Substitutions in a minibinder designed against the toxin CcdB

The target was the toxin CcdB, with this sequence: MQYVVYRNIGNSAYPYLLDVQSDIIDMLNTRLMIPLFLKENFKGKVPIRLCPILTIEESDYIVMTHEMASIRVSMIGNEVIDVTSHRKQIKDALDFLIDGF

The minibinder started from this sequence: SREEEIDRLVRAMVKLAFAIFSARREGSKRDAFLYRQEIAGAASQLLGEEAGQEIKDLLASDEDAFELLREGLRRASPAAYEAYERIMSE

Here is the predicted structure of the unmutated complex.
Amino acid sequence: MQYVVYRNIGNSAYPYLLDVQSDIIDMLNTRLMIPLFLKENFKGKVPIRLCPILTIEESDYIVMTHEMASIRVSMIGNEVIDVTSHRKQIKDALDFLIDGF
Amino acid sequence: SREEEIDRLVRAMVKLAFAIFSARREGSKRDAFLYRQEIAGAASQLLGEEAGQEIKDLLASDEDAFELLREGLRRASPAAYEAYERIMSE
């Protein structure tokens, strides 16, 4: 579901996936997902407007907007939290990715 | 069946082409970009990843999304193209 964070079933550096798939289509075997990266493990610098911060299960994660990908639904785990309250921030990050500043 | 899958996925792609058209009229490059990724997902599921990527690349143009989708399906699959023509004539 759009603006919901799910567990990433794969054993990857990205424990969570943020769903940005529209409501137009619900029958695909993939969904558009933005991976979340643990902030304390991040080396370097990304613009906060491109990569906003979400708190997931009491830790801060970077929304890696530029790493958005189509993810097979079989790799998408259980729902963790609905982040619709951050919709504007997430949309602004997507705008920044596409339009630049 | 394969015929039902073709019909369902081509209908989804037509809805997404309309969404791209509307997003571009409203000036939302974000929405047009996301809808293009979603069409690529539908095309990949139906026709394979290469066809999905080619259709996504065609739709990067700001030309008529319906004509670009039509051309992409025509290139990739006679069956998908025939379904597109039938659906658009409804």
């Amino acid at each position: 579901m759009q603006y919901v964070v799910y567990r990433n079933i794969g054993n990857s550096a990205y424990p969570y996936l943020l769903d940005v798939q529209s409501d137009i289509i619900d029958m695909l075997n993939t969904r558009l997902m933005i991976p979340l990266f643990l902030k304390e493990n991040f080396k370097g610098k990304v613009p906060i407007r491109l990569c906003p911060i979400l708190t997931i299960e009491e830790s801060d994660y970077i929304v890696m907007t530029h790493e958005m990908a189509s993810i097979r639904v079989s790799m998408i785990g259980n729902e963790v939290i609905d982040v619709t309250s951050h919709r504007k921030q997430i949309k602004d990050a997507l705008d920044f990715l596409i339009d630049g500043f | 069946s394969r015929e039902e899958e073709i019909d369902r996925l081509v209908r989804a792609m037509v809805k997404l082409a309309f969404a791209i058209f509307s997003a571009r009229r409203e000036g939302s490059k974000r929405d047009a970009f996301l809808y293009r990724q979603e069409i690529a997902g539908a095309a990949s599921q139906l026709l394979g990843e290469e066809a999905g990527q080619e259709i996504k690349d065609l739709l990067a143009s700001d030309e008529d999304a319906f004509e670009l989708l039509r051309e992409g399906l025509r290139r990739a699959s006679p069956a998908a193209y025939e379904a597109y023509e039938r659906i658009m004539s409804e």

All structures and effects on binding described here came from computation, and none was measured in an experiment.

The first variant changed binder Arg30 to Met, and the model suggested lower affinity than for the starting design. Arg30, on the binder's second helix, had lain against target Lys91, Leu94 and Asp95 and formed a salt bridge with Asp95. With methionine there, the binder could not be placed reliably. Methionine is long but uncharged, so the salt bridge was probably worth more than any relief from repulsion by the nearby Lys91. The starting design remained the parent sequence, meaning the best so far and the basis for the next variant.

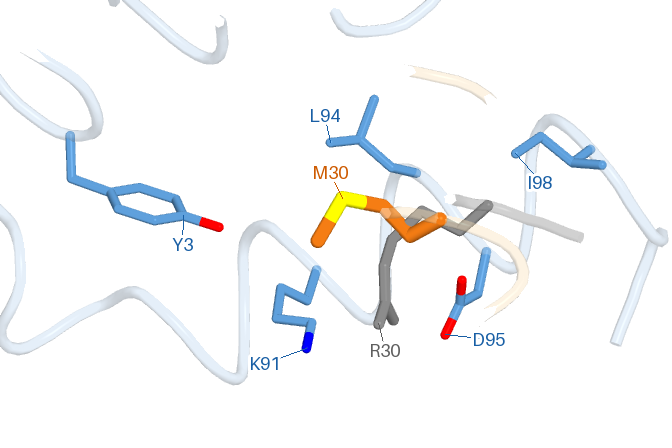
Arg30 to Met, with the old side chain in gray, the new one in orange, and target residues including Lys91, Leu94 and Asp95 in blue. Throughout, dashed lines are the polar contacts of just the one model drawn; the description keeps to bonds found in a majority of the models.

The binder bearing Arg8 to Glu, on the first helix, was predicted to outperform the parent sequence by a wide margin. Both side chains only grazed target Met27, but new contacts appeared elsewhere: binder Ala12 with target Met27, and binder Leu34 with target Leu94. The charge reversal may have let the helices settle more closely on the target, although the contacts of residue 8 itself did not explain so large a gain. Glu8 was carried forward.

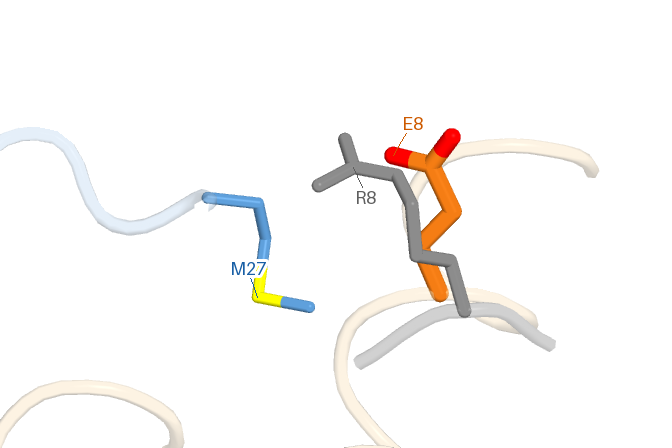
Arg8 to Glu, shown beside target Met27.

Changing Phe33 to Glu was expected to leave the binder far less able to bind. From the second helix, the phenylalanine ring had rested on target Met68 and Ile98, and without it the model found no dependable bound arrangement. A carboxylate is costly to remove from water and offers little to such nonpolar neighbours, which likely accounted for the loss. Phe33 stayed.

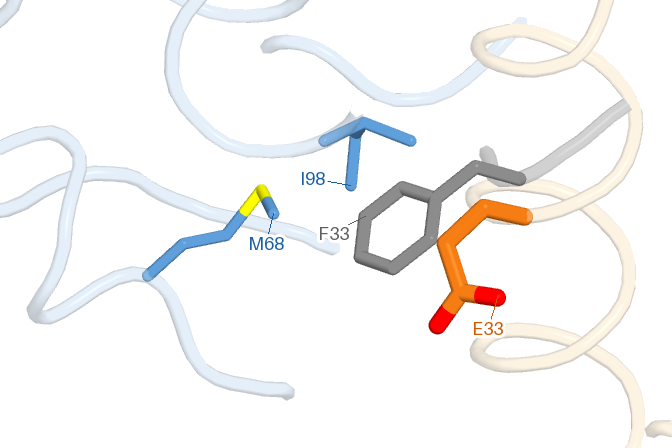
Phe33 to Glu, with target Met68 and Ile98.

Next came Lys15 to Arg on the first helix, and the computed verdict was neutral for binding. Lysine had only brushed target Ile24. Arginine brushed both Ile24 and Met27, while binder Ala12 lost its packing against Met27. Exchanging one positive side chain for another at the rim of the interface apparently mattered little, and the substitution was not kept.

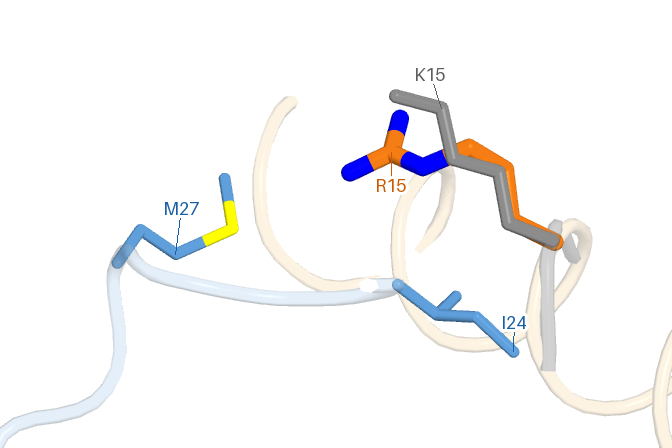
Lys15 to Arg, near target Ile24 and Met27.

For Leu16 to Phe, the model indicated much lower affinity than before. This first-helix leucine had nestled against target Ile24 and Ile25, whereas the variant gave no trustworthy complex. Both residues are hydrophobic, so the trouble was probably shape, with a broad, rigid ring unable to fit where the smaller branched side chain had. Leucine was retained.

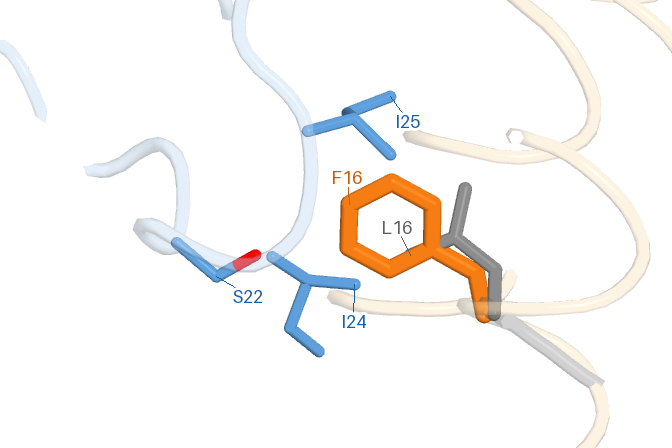
Leu16 to Phe, laid onto the earlier design's pose, with target Ser22, Ile24 and Ile25.

The binder carrying Phe33 to Leu fell far short of the parent sequence in the prediction. The ring's packing against target Met68 and Ile98 gave way to an uncertain placement of the binder. Together with the glutamate result, this suggested that being nonpolar was not enough here, and that the site needed the reach or flat surface of the ring. The variant was dropped.

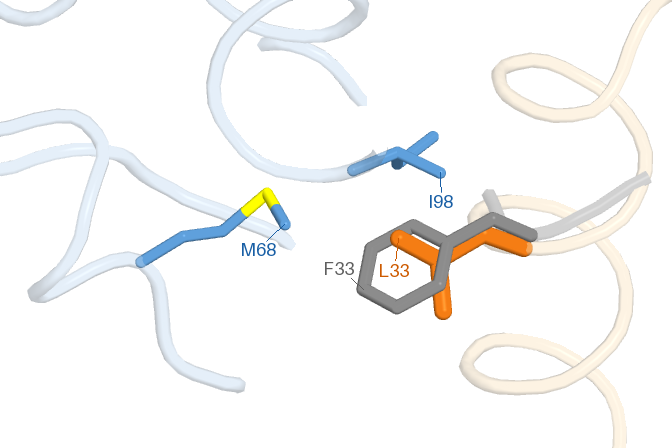
Phe33 to Leu, with target Met68 and Ile98.

The Gly41 to Met variant was predicted to be better able to bind the target. Glycine, on the second helix, had made only glancing contact with target Leu28. Methionine reached across Leu28, Thr30, Arg31, Leu32 and Ser70 of the target. Its long, flexible side chain seemed to fill vacant space, fitting against both the leucines and the carbon portions of the polar residues. Met41 joined Glu8 in the parent sequence.

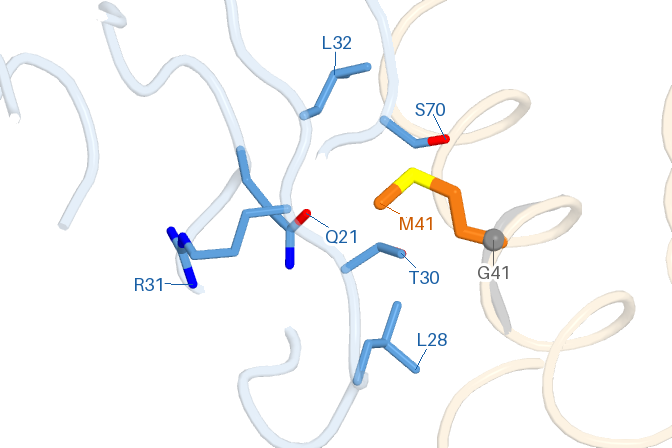
Gly41 to Met, among target residues including Leu28, Thr30, Arg31, Leu32 and Ser70.

The following substitution was Ala12 to Gly, and the calculation judged it stabilizing for binding. Alanine, on the first helix, had sat against target Ile25 and Met27, while glycine only just reached Ile25. Elsewhere, however, binder Gln45 gained a hydrogen bond to the backbone of target Met27. Glycine usually costs a helix some stability, but removing the methyl group may have allowed a small shift that favored this bond. Gly12 was carried forward as well.

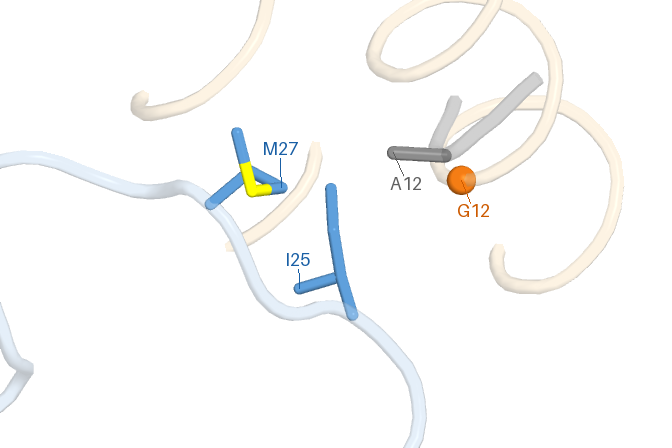
Ala12 to Gly, with target Ile25 and Met27.

The model suggested that Glu85 to Asp left affinity about where it was. This position lay on the binder's fifth helix, and neither side chain made lasting contact with the target. Shortening a distant residue while preserving its charge would be expected to do little. The parent sequence was unchanged.

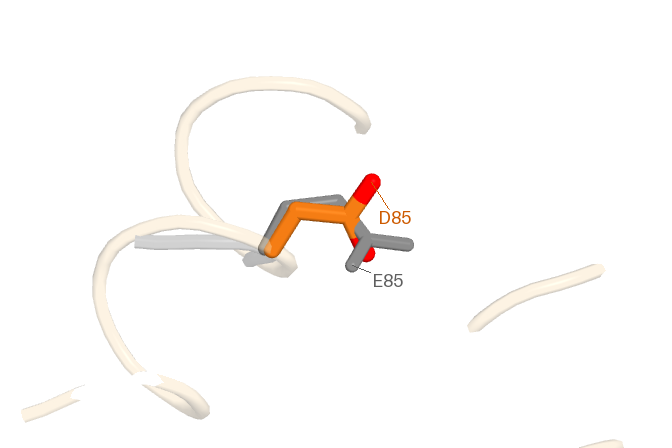
Glu85 to Asp, with no target residue close enough to be drawn.

With Lys29 to Arg, the binder was predicted to perform much like the parent sequence. Lysine, on the second helix, had skimmed target Ile98 and Asp99. Arginine packed against Ile98 and formed a salt bridge with Asp99, yet the added contacts brought no clear benefit. One possible reason is that a salt bridge near solvent often only repays the cost of displacing water. Lys29 was kept.

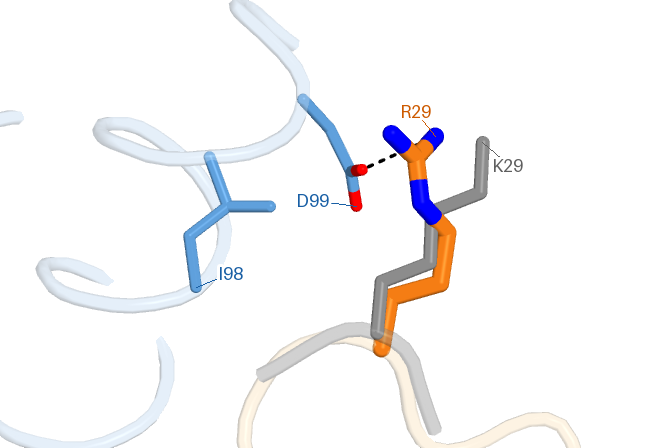
Lys29 to Arg, beside target Ile98 and Asp99.

The Leu34 to Ile variant was modelled as about equally able to bind. From the second helix, leucine had contacted target Met68 and Leu94. Isoleucine held on to Met68 and exchanged Leu94 for target Leu32. A side chain of the same size thus traded one hydrophobic partner for another, apparently at an even rate, and the substitution was not adopted.

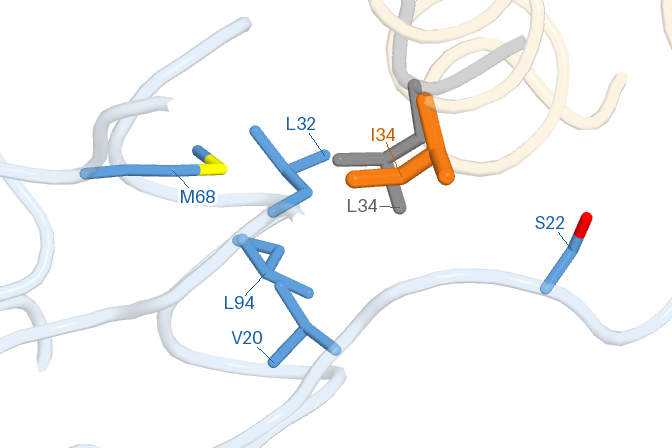
Leu34 to Ile, with target residues including Leu32, Met68 and Leu94.

For Leu9 to Gln, on the first helix, the predicted effect on binding was destabilizing. Leucine had made light contact with target Ile25, Met27 and Leu28, and glutamine did the same while also grazing target Asp26. These contacts did not really explain the decline. An amide may have suited this largely nonpolar patch less well, or leucine may have helped support the binder's own fold. Leu9 remained.

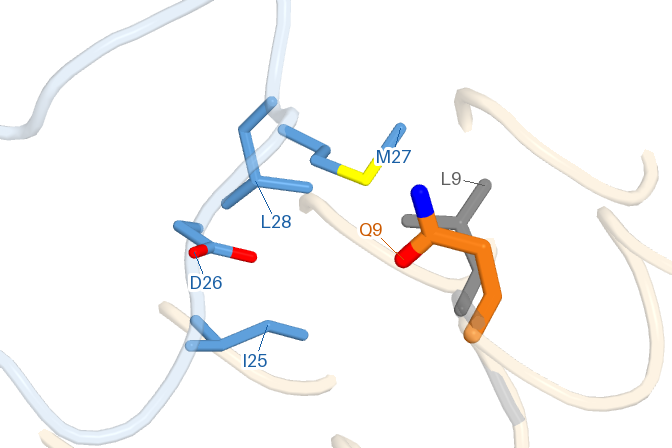
Leu9 to Gln, near target Ile25, Asp26, Met27 and Leu28.

According to the model, Gly12 to Tyr left affinity far lower than before. Glycine had sat just within reach of target Ile25, and with tyrosine no convincing bound position emerged. Since glycine had also ranked above alanine, the simplest reading was that the first helix passed too close to the target loop to leave room for a large side chain. Gly12 stayed in place.

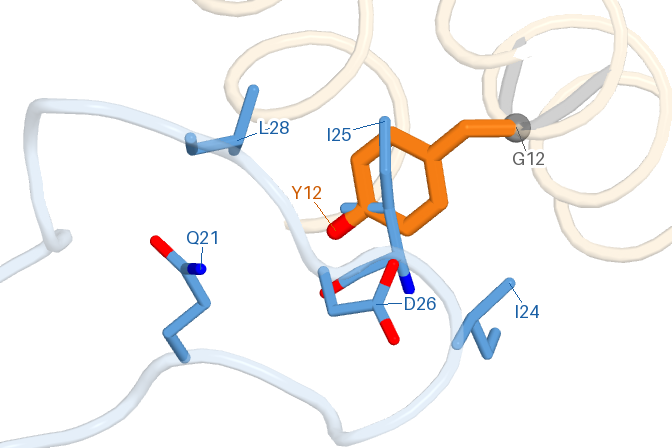
Gly12 to Tyr, laid onto the earlier design's pose, with target residues including Ile24, Ile25 and Leu28.

The binder bearing Glu54 to Arg was computed to be roughly level with the parent sequence. Neither residue at this third-helix position engaged the target consistently, although binder Arg30 picked up a contact with target Ile98. A charge reversal away from the interface seemed to be tolerated without helping, and it was not carried forward.

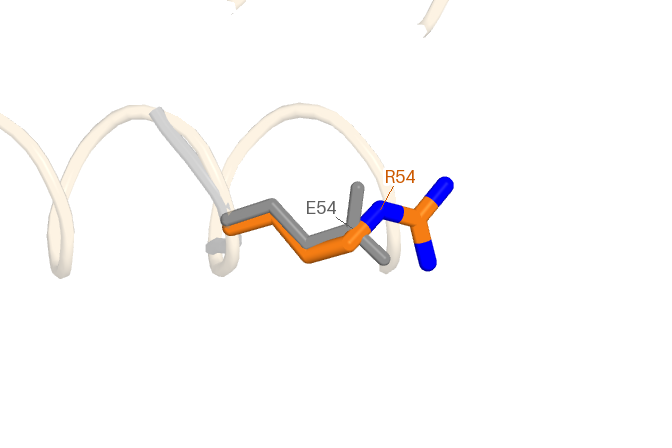
Glu54 to Arg, with no target residue near enough to appear.

The Leu16 to Tyr variant was predicted to be much less able to bind. As with phenylalanine, the leucine's fit against target Ile24 and Ile25 was replaced by a complex the model could not settle on. Two aromatic residues had now behaved alike, which strengthened the inference that this site could not accommodate a ring. The parent sequence kept its leucine.

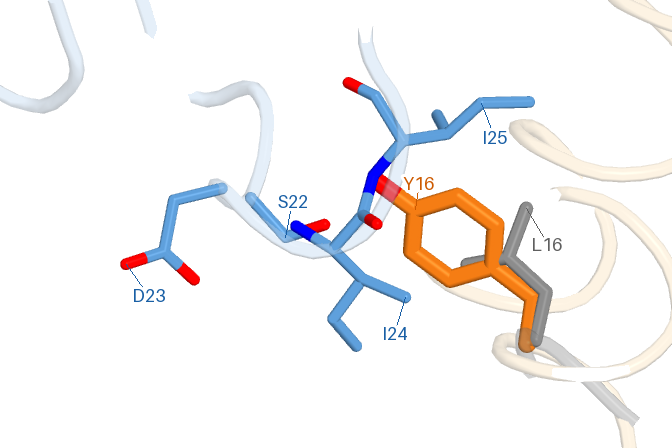
Leu16 to Tyr, laid onto the earlier design's pose, with target Ser22, Asp23, Ile24 and Ile25.

Another variant reverted Met41 to Gly, and the computed verdict was destabilizing for binding. The methionine's packing across target Leu28, Thr30, Arg31, Leu32 and Ser70 shrank to faint contact with Leu28 and Thr30. This mirrored the earlier result and indicated that filling the space still helped with glycine at binder position 12. Met41 was retained.

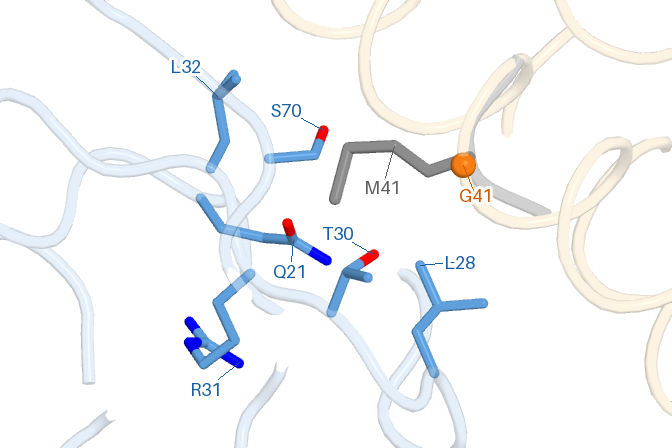
Met41 to Gly, with target residues including Leu28, Thr30, Arg31, Leu32 and Ser70.

The model suggested that Leu34 to Phe lowered affinity sharply. The ring preserved contact with target Met68 and Leu94 and added Ile98, but binder Gln37 lost its packing against target Leu32. Isoleucine had been tolerated here, so the extra bulk may have wedged the neighbouring part of the helix away from the target, though the contacts alone hardly accounted for the size of the drop. The substitution was discarded.

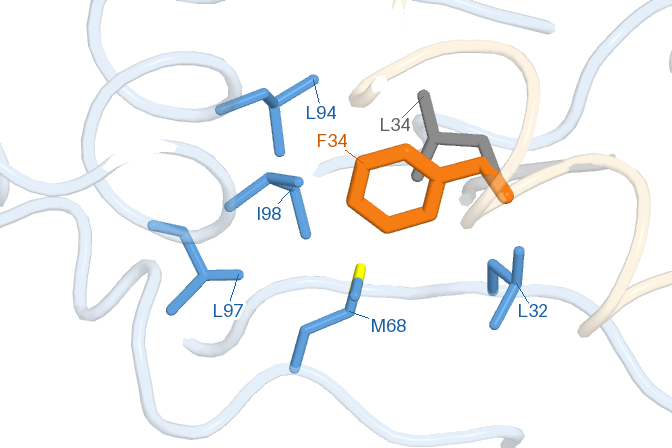
Leu34 to Phe, with target Leu32, Met68, Leu94, Leu97 and Ile98.

The best design overall combined Arg8 to Glu, Ala12 to Gly and Gly41 to Met. It was predicted to bind far better than the starting design, and its interface was modelled with confidence. Its sequence was: SREEEIDELVRGMVKLAFAIFSARREGSKRDAFLYRQEIAMAASQLLGEEAGQEIKDLLASDEDAFELLREGLRRASPAAYEAYERIMSE

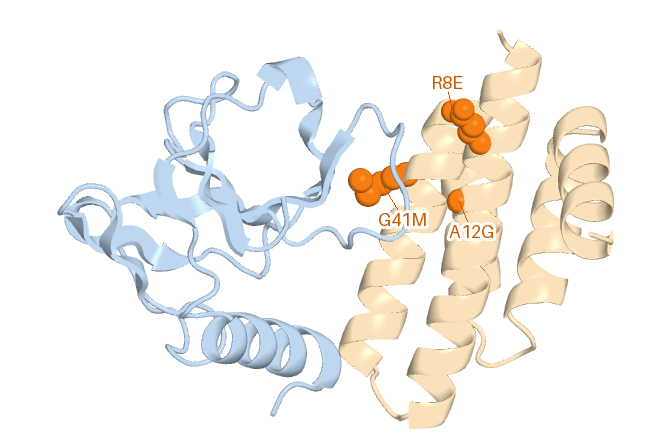
The whole final complex, with the target in pale blue, the binder in pale orange, and side chains that differ from the start as orange spheres.

Taken together, the predictions favored a binder whose first two helices presented closely sized hydrophobic side chains to CcdB. On the first helix, that meant Leu16 against target Ile24 and Ile25, leucine over glutamine at position 9, and as little bulk as possible at position 12. Glutamate was strongly preferred to arginine at position 8 and lay against target Met27 in the final model, though the reason for that preference stayed unclear.

On the second helix, the predictions favored Arg30 paired with target Asp95, the Phe33 ring on target Met68 and Ile98, leucine or isoleucine at position 34, and a long, flexible Met41 spanning target Leu28, Thr30, Arg31, Leu32 and Ser70. Binder Tyr35 and Gln37 added packing, Glu38 hydrogen-bonded to target Ser22, and Gln45 to the backbone of target Met27 and Asn29, but these binder positions were never varied.

The changes to avoid, by these predictions, were aromatic rings at binder positions 12, 16 and 34, a smaller or charged residue at 33, and loss of the arginine at 30 or the methionine at 41. Lysine-to-arginine exchanges at the rim and the substitutions on the more distant helices made little computed difference.